Interviewer: The binder covers a surface made mostly of loops on a DUF488 domain-containing protein, where aromatic side chains lie among charged and polar ones.

The target sequence is: MLTLFTNRFQAFQCPQGVPVRITLGAPRFKLPYSLTHSVRELAPRRDYLSQPEPEFTTAYRADLDQLGPERIAARLRQITQAEGDHRLVLLCFEDLAKPGLWCHRRVFAAWWKDVTGDEVRELSPMDQQGTLI

The starting 90-residue minibinder is: QRSRSEAEAAAEAFLEIVEEYEDEIPDEELVAKSLQRIRERFGELDEELLRAIVRRLRAHGYPRLVREVIEQLEADGAPPEVIEALRELQ

Here is the predicted structure of the unmutated complex.
């Protein structure tokens, strides 16, 4: 069983599941939780990272298509097995409530829904009692 | 042709993004995401615009990000003469 969520590093709380980094680099600030898992295959590549949203999205989705949902699920299930928790929270930097930067985690969520039919829910600060510190 | 006032507006917009996120996002990703936003809003990153960005970064205490801008532009395939011009502003 595999249940996927997205969040940002600053908003993640341990009761939500297992934190998984999907960015090229780690946060510049100290985290109040252990972040030992990274899935580099779900991070965008540097060569399209600065491109406008249409070009970025096309290239990122092409990378995901080349991997395929079954390989991605297999990589993610290795984490669920190691941690004994089927809930994975894919983490990026951006606060999606703010204008400006967007995060590829939205593109991943849309792609996963398209190819598997499964939702990847963005965790909201308003949805979680005592999870915003 | 891009006006000087538009280049300065783009550089101000770039700086605003940097100031919002520089304590959260690693420099490489911050610069790449900031350039992405400027491309979306202002189009092609011509030399005049890029010079304005570099000058503002230096003036506002971000000389470390000038290196990252140049590195990202090299990865994007920017012309060598543009890269050299920006290095002279470091």
């Amino acid at each position: 069983m595999l249940t996927l969520f997205t969040n940002r590093f600053q908003a993640f709380q341990c009761p939500q599941g297992v934190p998984v980094r999907i960015t090229l680099g780690a946060p510049r600030f100290k985290l109040p939780y252990s972040l030992t898992h990274s899935v580099r295959e779900l991070a965008p590549r540097r060569d399209y990272l600065s491109q406008p949203e249409p070009e970025f999205t096309t290239a990122y989705r092409a990378d995901l298509d080349q991997l395929g949902p079954e390989r991605i699920a297999a990589r993610l299930r290795q984490i669920t097995q190691a941690e004994g928790d089927h809930r994975l929270v894919l983490l990026c930097f951006e606060d999606l409530a703010k204008p400006g930067l967007w995060c590829h985690r939205r593109v991943f969520a849309a792609w996963w829904k398209d190819v598997t039919g499964d939702e990847v829910r963005e965790l909201s600060p308003m949805d979680q009692q005592g999870t915003l510190i | 042709q891009r006006s000087r006032s538009e280049a300065e507006a783009a550089a101000e917009a770039f700086l605003e993004i940097v100031e919002e996120y520089e304590d959260e996002i690693p420099d490489e990703e911050l610069v790449a995401k900031s350039l992405q936003r400027i491309r979306e809003r202002f189009g092609e990153l011509d030399e005049e615009l890029l010079r304005a960005i570099v000058r503002r970064l230096r003036a506002h205490g971000y000389p470390r990000l000038v290196r990252e801008v140049i590195e990202q532009l090299e990865a994007d395939g920017a012309p060598p003469e543009v890269i050299e011009a920006l290095r002279e502003l470091q």

What kind of evidence is there?

Designer: Every structure and every effect on binding is computed rather than measured. Each candidate is compared with the reference, the best design so far.

Interviewer: The first candidate combines E29Y in helix 2 with D76E in helix 4. Binder E29 hydrogen-bonds to the backbone of target L24 and G25, and binder D76 to target S50. Is binding diminished?

Designer: No, it is predicted to be enhanced, and this becomes the reference. Y29 lies against target L49, F93 and E94 and hydrogen-bonds to E94. E76 keeps the S50 bond and reaches target D47, while binder E28 loses its salt bridge to target R46. The ring plausibly suits this partly hydrophobic patch, but neither swap can take sole credit.

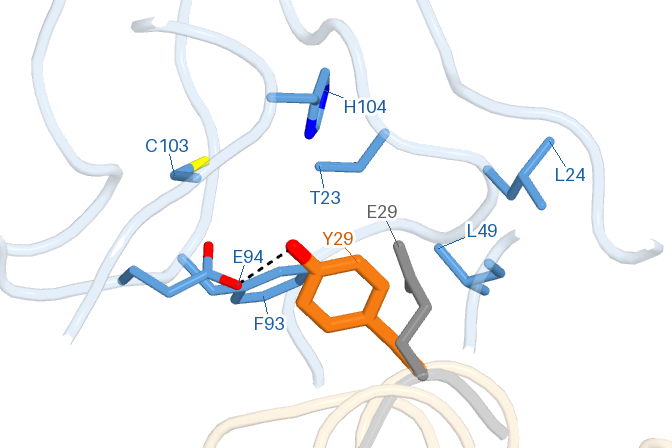
E29Y, with the old side chain gray, the new one orange, and target residues including L49, F93 and E94 blue. These views use one predicted model apiece and draw its polar contacts as dashes; the text goes by what most predictions agree on, which may be fewer bonds.

Interviewer: In helix 1, binder E24 grazes target R8, Q10, F29 and F93. Does binding get worse or better with E24Y?

Designer: Most likely neither, by prediction, so the reference stays. Tyrosine rests against target Q10 and F29 and hydrogen-bonds to Q10, with no evident benefit.

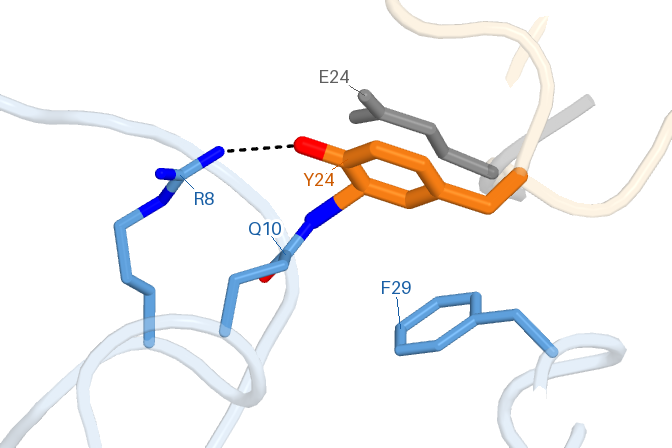
E24Y beside target R8, Q10 and F29.

Interviewer: Rate E24V at that same position, paired with Q72H. Binder Q72, in helix 4, hydrogen-bonds to target R46 and touches S50.

Designer: Very harmful, the predictions say. V24 contacts target F29 and makes a backbone bond to R28. H72 bonds to target S50 but loses R46. Histidine may lack glutamine's reach, though either swap could be responsible.

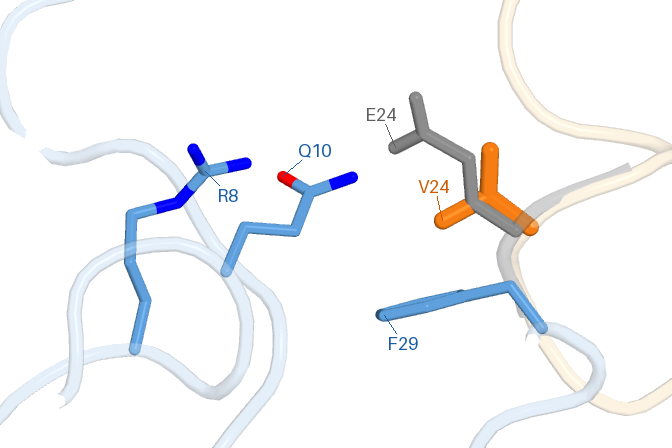
E24V beside target R8, Q10 and F29.

Interviewer: Binder R39 hydrogen-bonds to target S50 and leans on P52, while binder R64 sits near the like-charged target R28. Does R39W with R64V raise, lower or preserve binding?

Designer: It lowers predicted binding sharply. W39 covers target S50, Q51 and P52 without the hydrogen bonds, and V64 makes no lasting contact. Losing those bonds may outweigh any relief from repulsion.

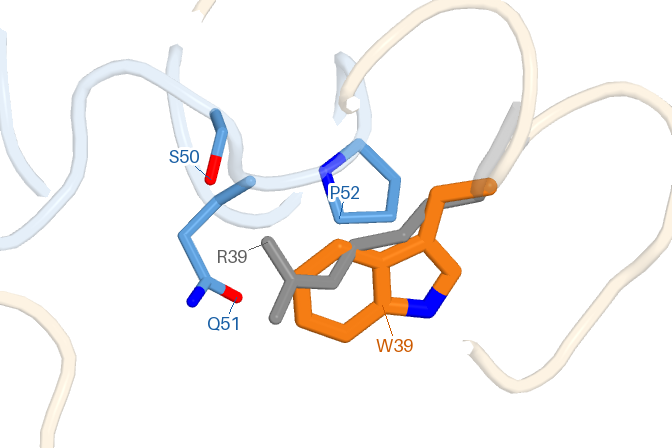
R39W beside target S50, Q51 and P52.

Interviewer: Binder E76 touches target D47 and bonds to S50. Is E76L positive, negative or null for affinity?

Designer: Strongly negative, as modelled. Leucine only brushes target D47, S50 and Q51, and binder Q72 loses its hold on target R46 and S50. This loop seems to need a hydrogen-bonding partner here.

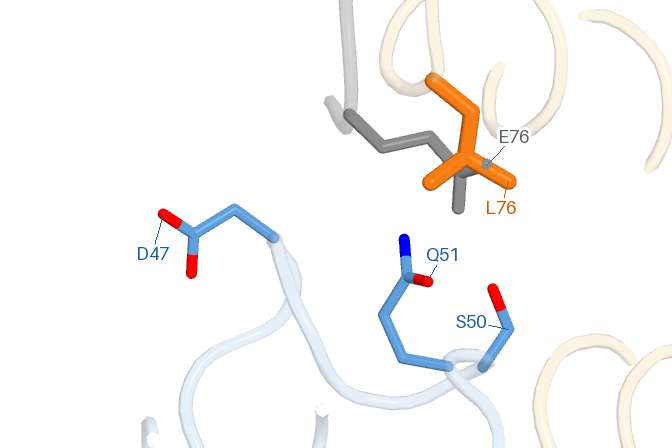
E76L beside target D47, S50 and Q51.

Interviewer: In helix 2, binder L35 lightly touches target S50, as binder R37 does target L101. Is binding diminished by L35A with R37M?

Designer: Yes, greatly, in the prediction. No reliable bound arrangement emerges, so contacts cannot explain the loss or assign it to one swap.

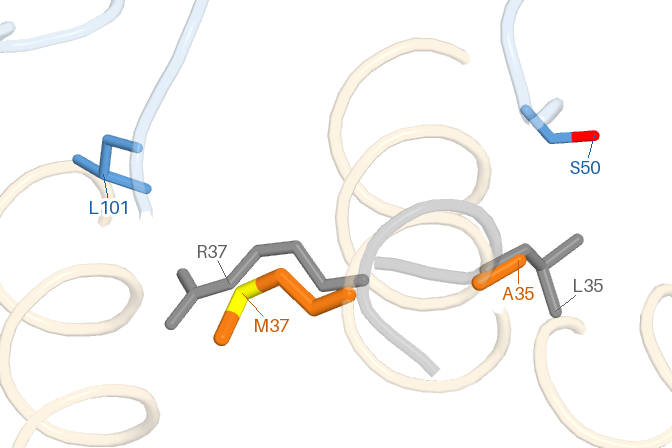
L35A and R37M beside target S50 and L101.

Interviewer: Does binding get worse or better with L35H alone, at that glancing contact with target S50?

Designer: Worse is the expectation. Histidine skims S50 just as leucine does, so the contacts offer no explanation.

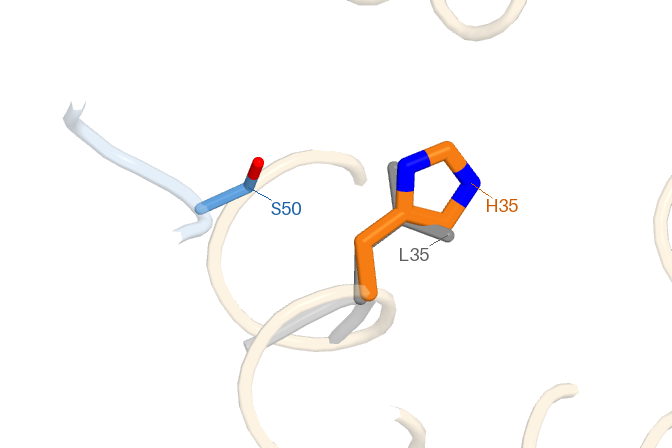
L35H beside target S50.

Interviewer: Binder K33 forms a salt bridge with target E94. Binder E40 touches target P52 and hydrogen-bonds to W102 and the E53 backbone. Rate K33Q with E40K.

Designer: Very harmful to computed binding. Q33 only grazes target E94 and L101, K40 has no stable contact, and binder Y29 loses E94 too. Both swaps remove polar interactions, so both may contribute.

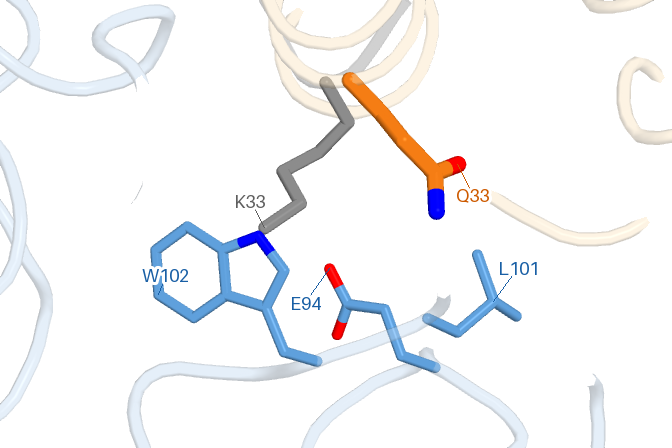
K33Q beside target E94, L101 and W102.

Interviewer: Does K33L alone, replacing that same bridging lysine, raise, lower or preserve binding?

Designer: It lowers modelled binding. Leucine meets target L101, but the salt bridge goes and binder Y29 again trades target E94 for T23 and L24. Since this happens with both replacements, lysine may also help position the tyrosine.

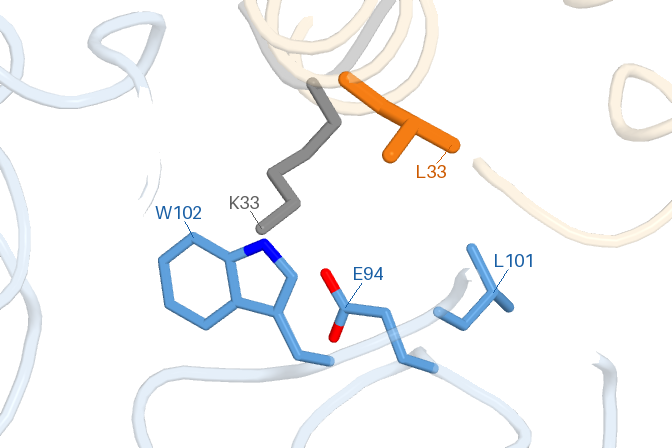
K33L beside target E94, L101 and W102.

Interviewer: Back at binder L35, with its faint touch on target S50, is L35Y positive, negative or null?

Designer: Negative for predicted affinity, although tyrosine sits more fully against S50. Every candidate replacing L35 fares worse, so leucine may support the binder's own helix packing.

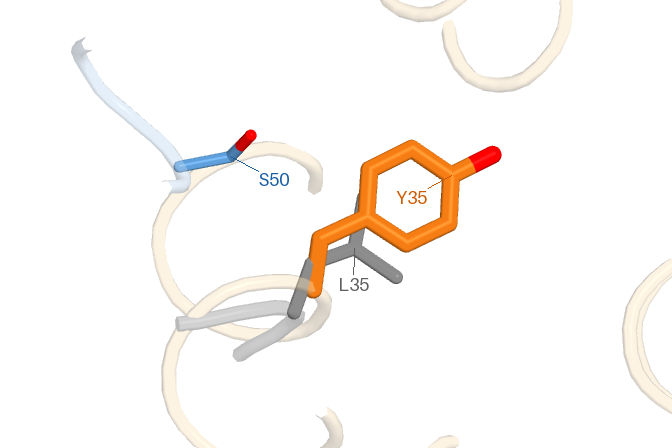
L35Y beside target S50.

Interviewer: Binder Y29 contacts target L49, F93 and E94, and binder E68 forms a salt bridge with target R46. Is binding diminished by Y29R with E68D?

Designer: Yes, it is expected to be. R29 keeps target F93, pairs with E94 and bonds to H104, but leaves L49. Binder I25 loses target F93, and D68 scarcely reaches target R46. The new polar bonds may not replace the ring's packing, though the two swaps are not separated here.

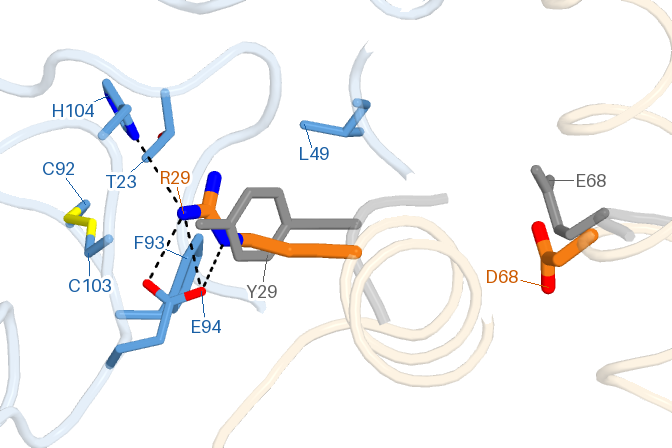
The Y29R and E68D candidate, with target residues including L49, F93, E94 and H104.

Interviewer: Binder I25, in the loop before helix 2, rests on target F93. Does binding get worse or better with I25M?

Designer: Better, by prediction, and this becomes the reference. Methionine keeps F93 and adds target E94. Its longer, unbranched side chain probably follows this surface more closely.

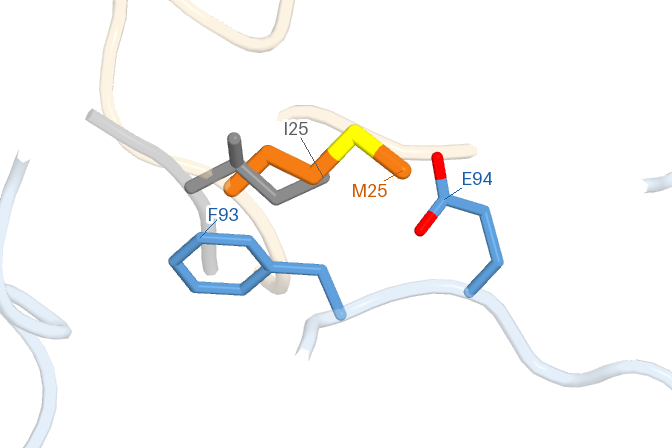
I25M beside target F93 and E94.

Interviewer: Binder E88, in helix 5, has no regular target contact. Rate E88R.

Designer: Neutral, as computed. Arginine makes none either, and contacts gained by binder E22 and E24 around target R28 and F29 bring no clear advantage.

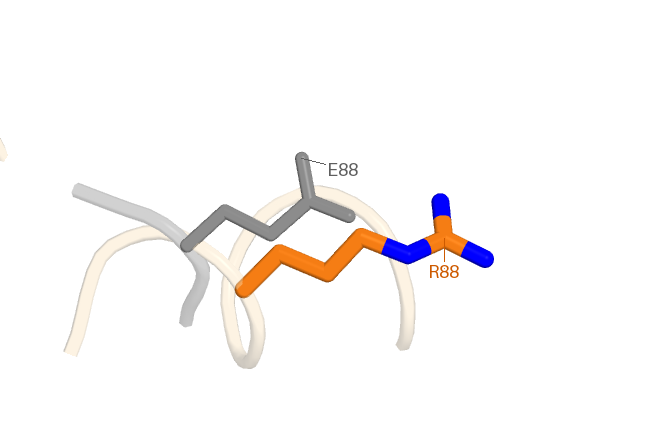
E88R, with no target residue near enough to draw.

Interviewer: Binder E22, in helix 1, has no consistent partner in the reference. Does E22K raise, lower or preserve binding?

Designer: It preserves predicted binding. Lysine finds no partner either, which probably makes the charge reversal tolerable.

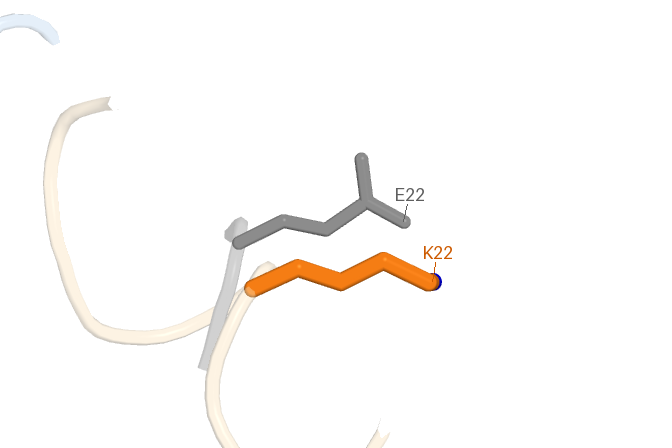
E22K, with no target residue near enough to draw.

Interviewer: Binder V82, in helix 5, is also off the interface. Is V82I positive, negative or null?

Designer: Null for modelled affinity. Isoleucine stays clear of the target, and binder R37 loses contact with target L101 at no apparent cost.

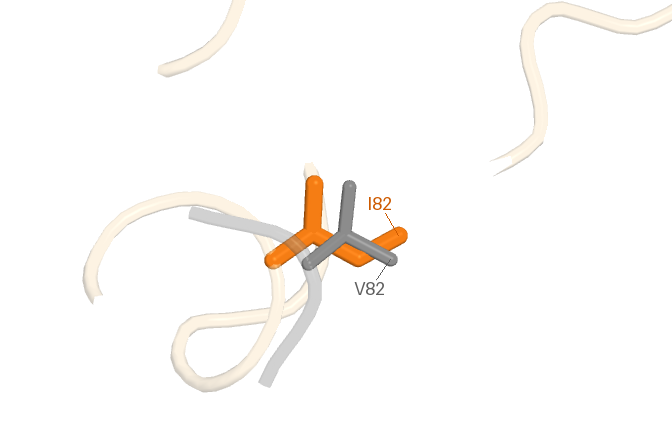
V82I, with no target residue near enough to draw.

Interviewer: E68L replaces the helix 4 glutamate that pairs with target R46. Is binding diminished?

Designer: No, it is predicted to be about the same. Leucine hardly touches R46, so that salt bridge looks dispensable, perhaps because water competes for both charges.

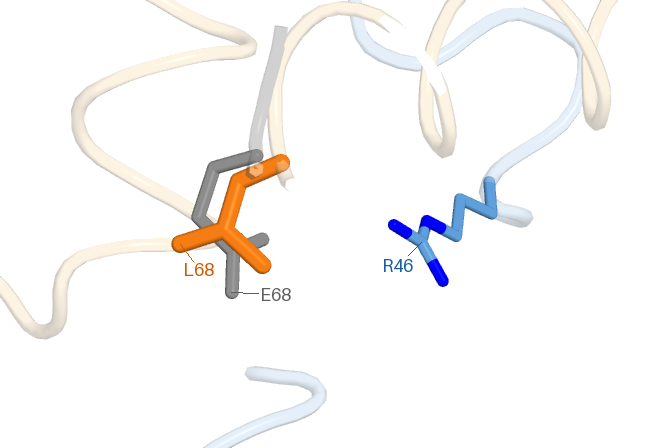
E68L beside target R46.

Interviewer: Binder Y21, in helix 1, lies against target L101. Does binding get worse or better with Y21T?

Designer: Far worse, as computed, and the binder cannot be placed with confidence. Threonine is smaller and less suited to helices, so it may undermine the L101 contact, the fold, or both.

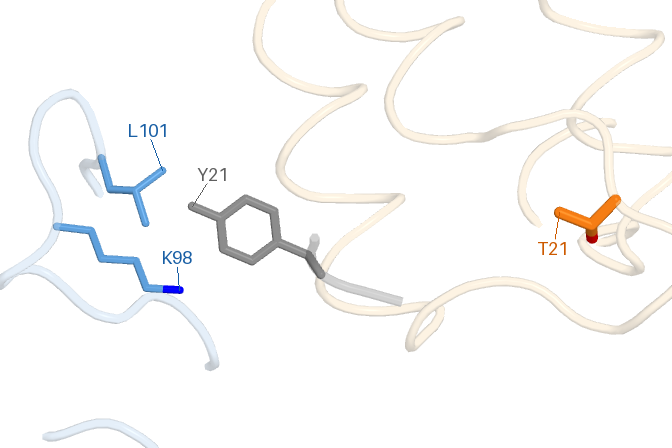
Y21T laid onto the reference's pose, beside target K98 and L101.

Interviewer: Binder S5 has no settled target contact, while binder E68 pairs with target R46. Rate S5A with E68A.

Designer: Neutral, the predictions suggest. A5 stays off the target and A68 only skims R46. The bridge again seems expendable, which hints that Y29R drives the loss seen alongside E68D.

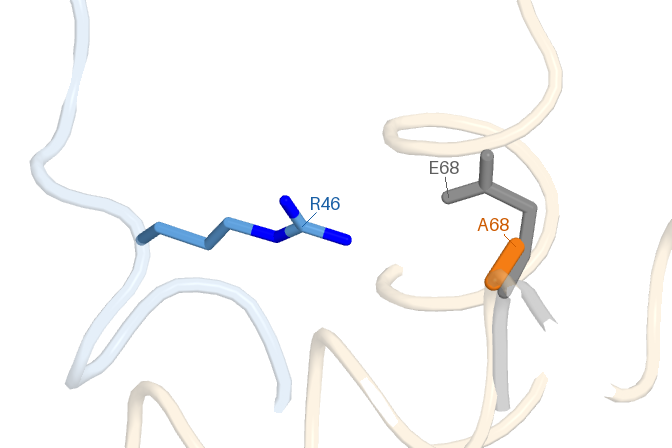
E68A beside target R46.

Interviewer: Which design is best overall?

Designer: The one carrying I25M, E29Y and D76E. It is predicted to bind far better than the start, with a confidently modelled interface.

Its sequence is: QRSRSEAEAAAEAFLEIVEEYEDEMPDEYLVAKSLQRIRERFGELDEELLRAIVRRLRAHGYPRLVREVIEQLEAEGAPPEVIEALRELQ

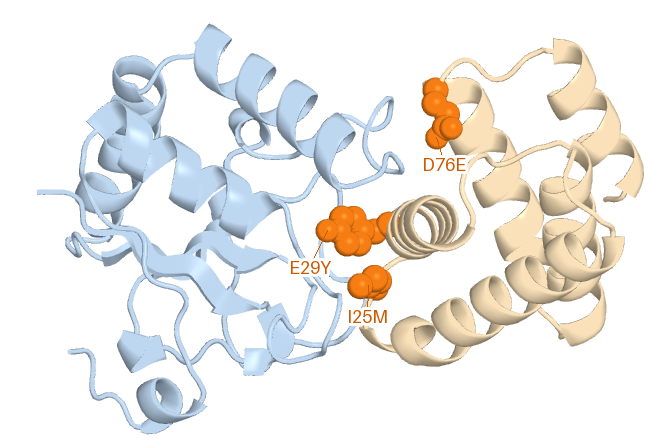
The final complex, with the target pale blue, the binder pale orange, and the I25M, E29Y and D76E side chains as orange spheres.

Interviewer: What does this target want from a binder?

Designer: The predictions favor close packing around target L49, F93 and E94, supplied by a flexible methionine at binder position 25 and a tyrosine at 29, with lysine at 33 answering the charge of E94. They also favor keeping the aromatic binder Y21 against target L101, and leucine at binder position 35.

Along the target stretch from R46 to E53, they favor long polar side chains that hydrogen-bond: binder Q36, R39, E40, Q72 and E76. Of these, only E76 is tested alone, and Q36 is never varied.

Avoid trading those hydrogen bonds or the K33 salt bridge for hydrophobic bulk. Binder positions 5, 22, 68, 82 and 88 tolerate the swaps tried, and extra contact, as with tyrosine at 24 or 35, does not by itself improve predicted binding.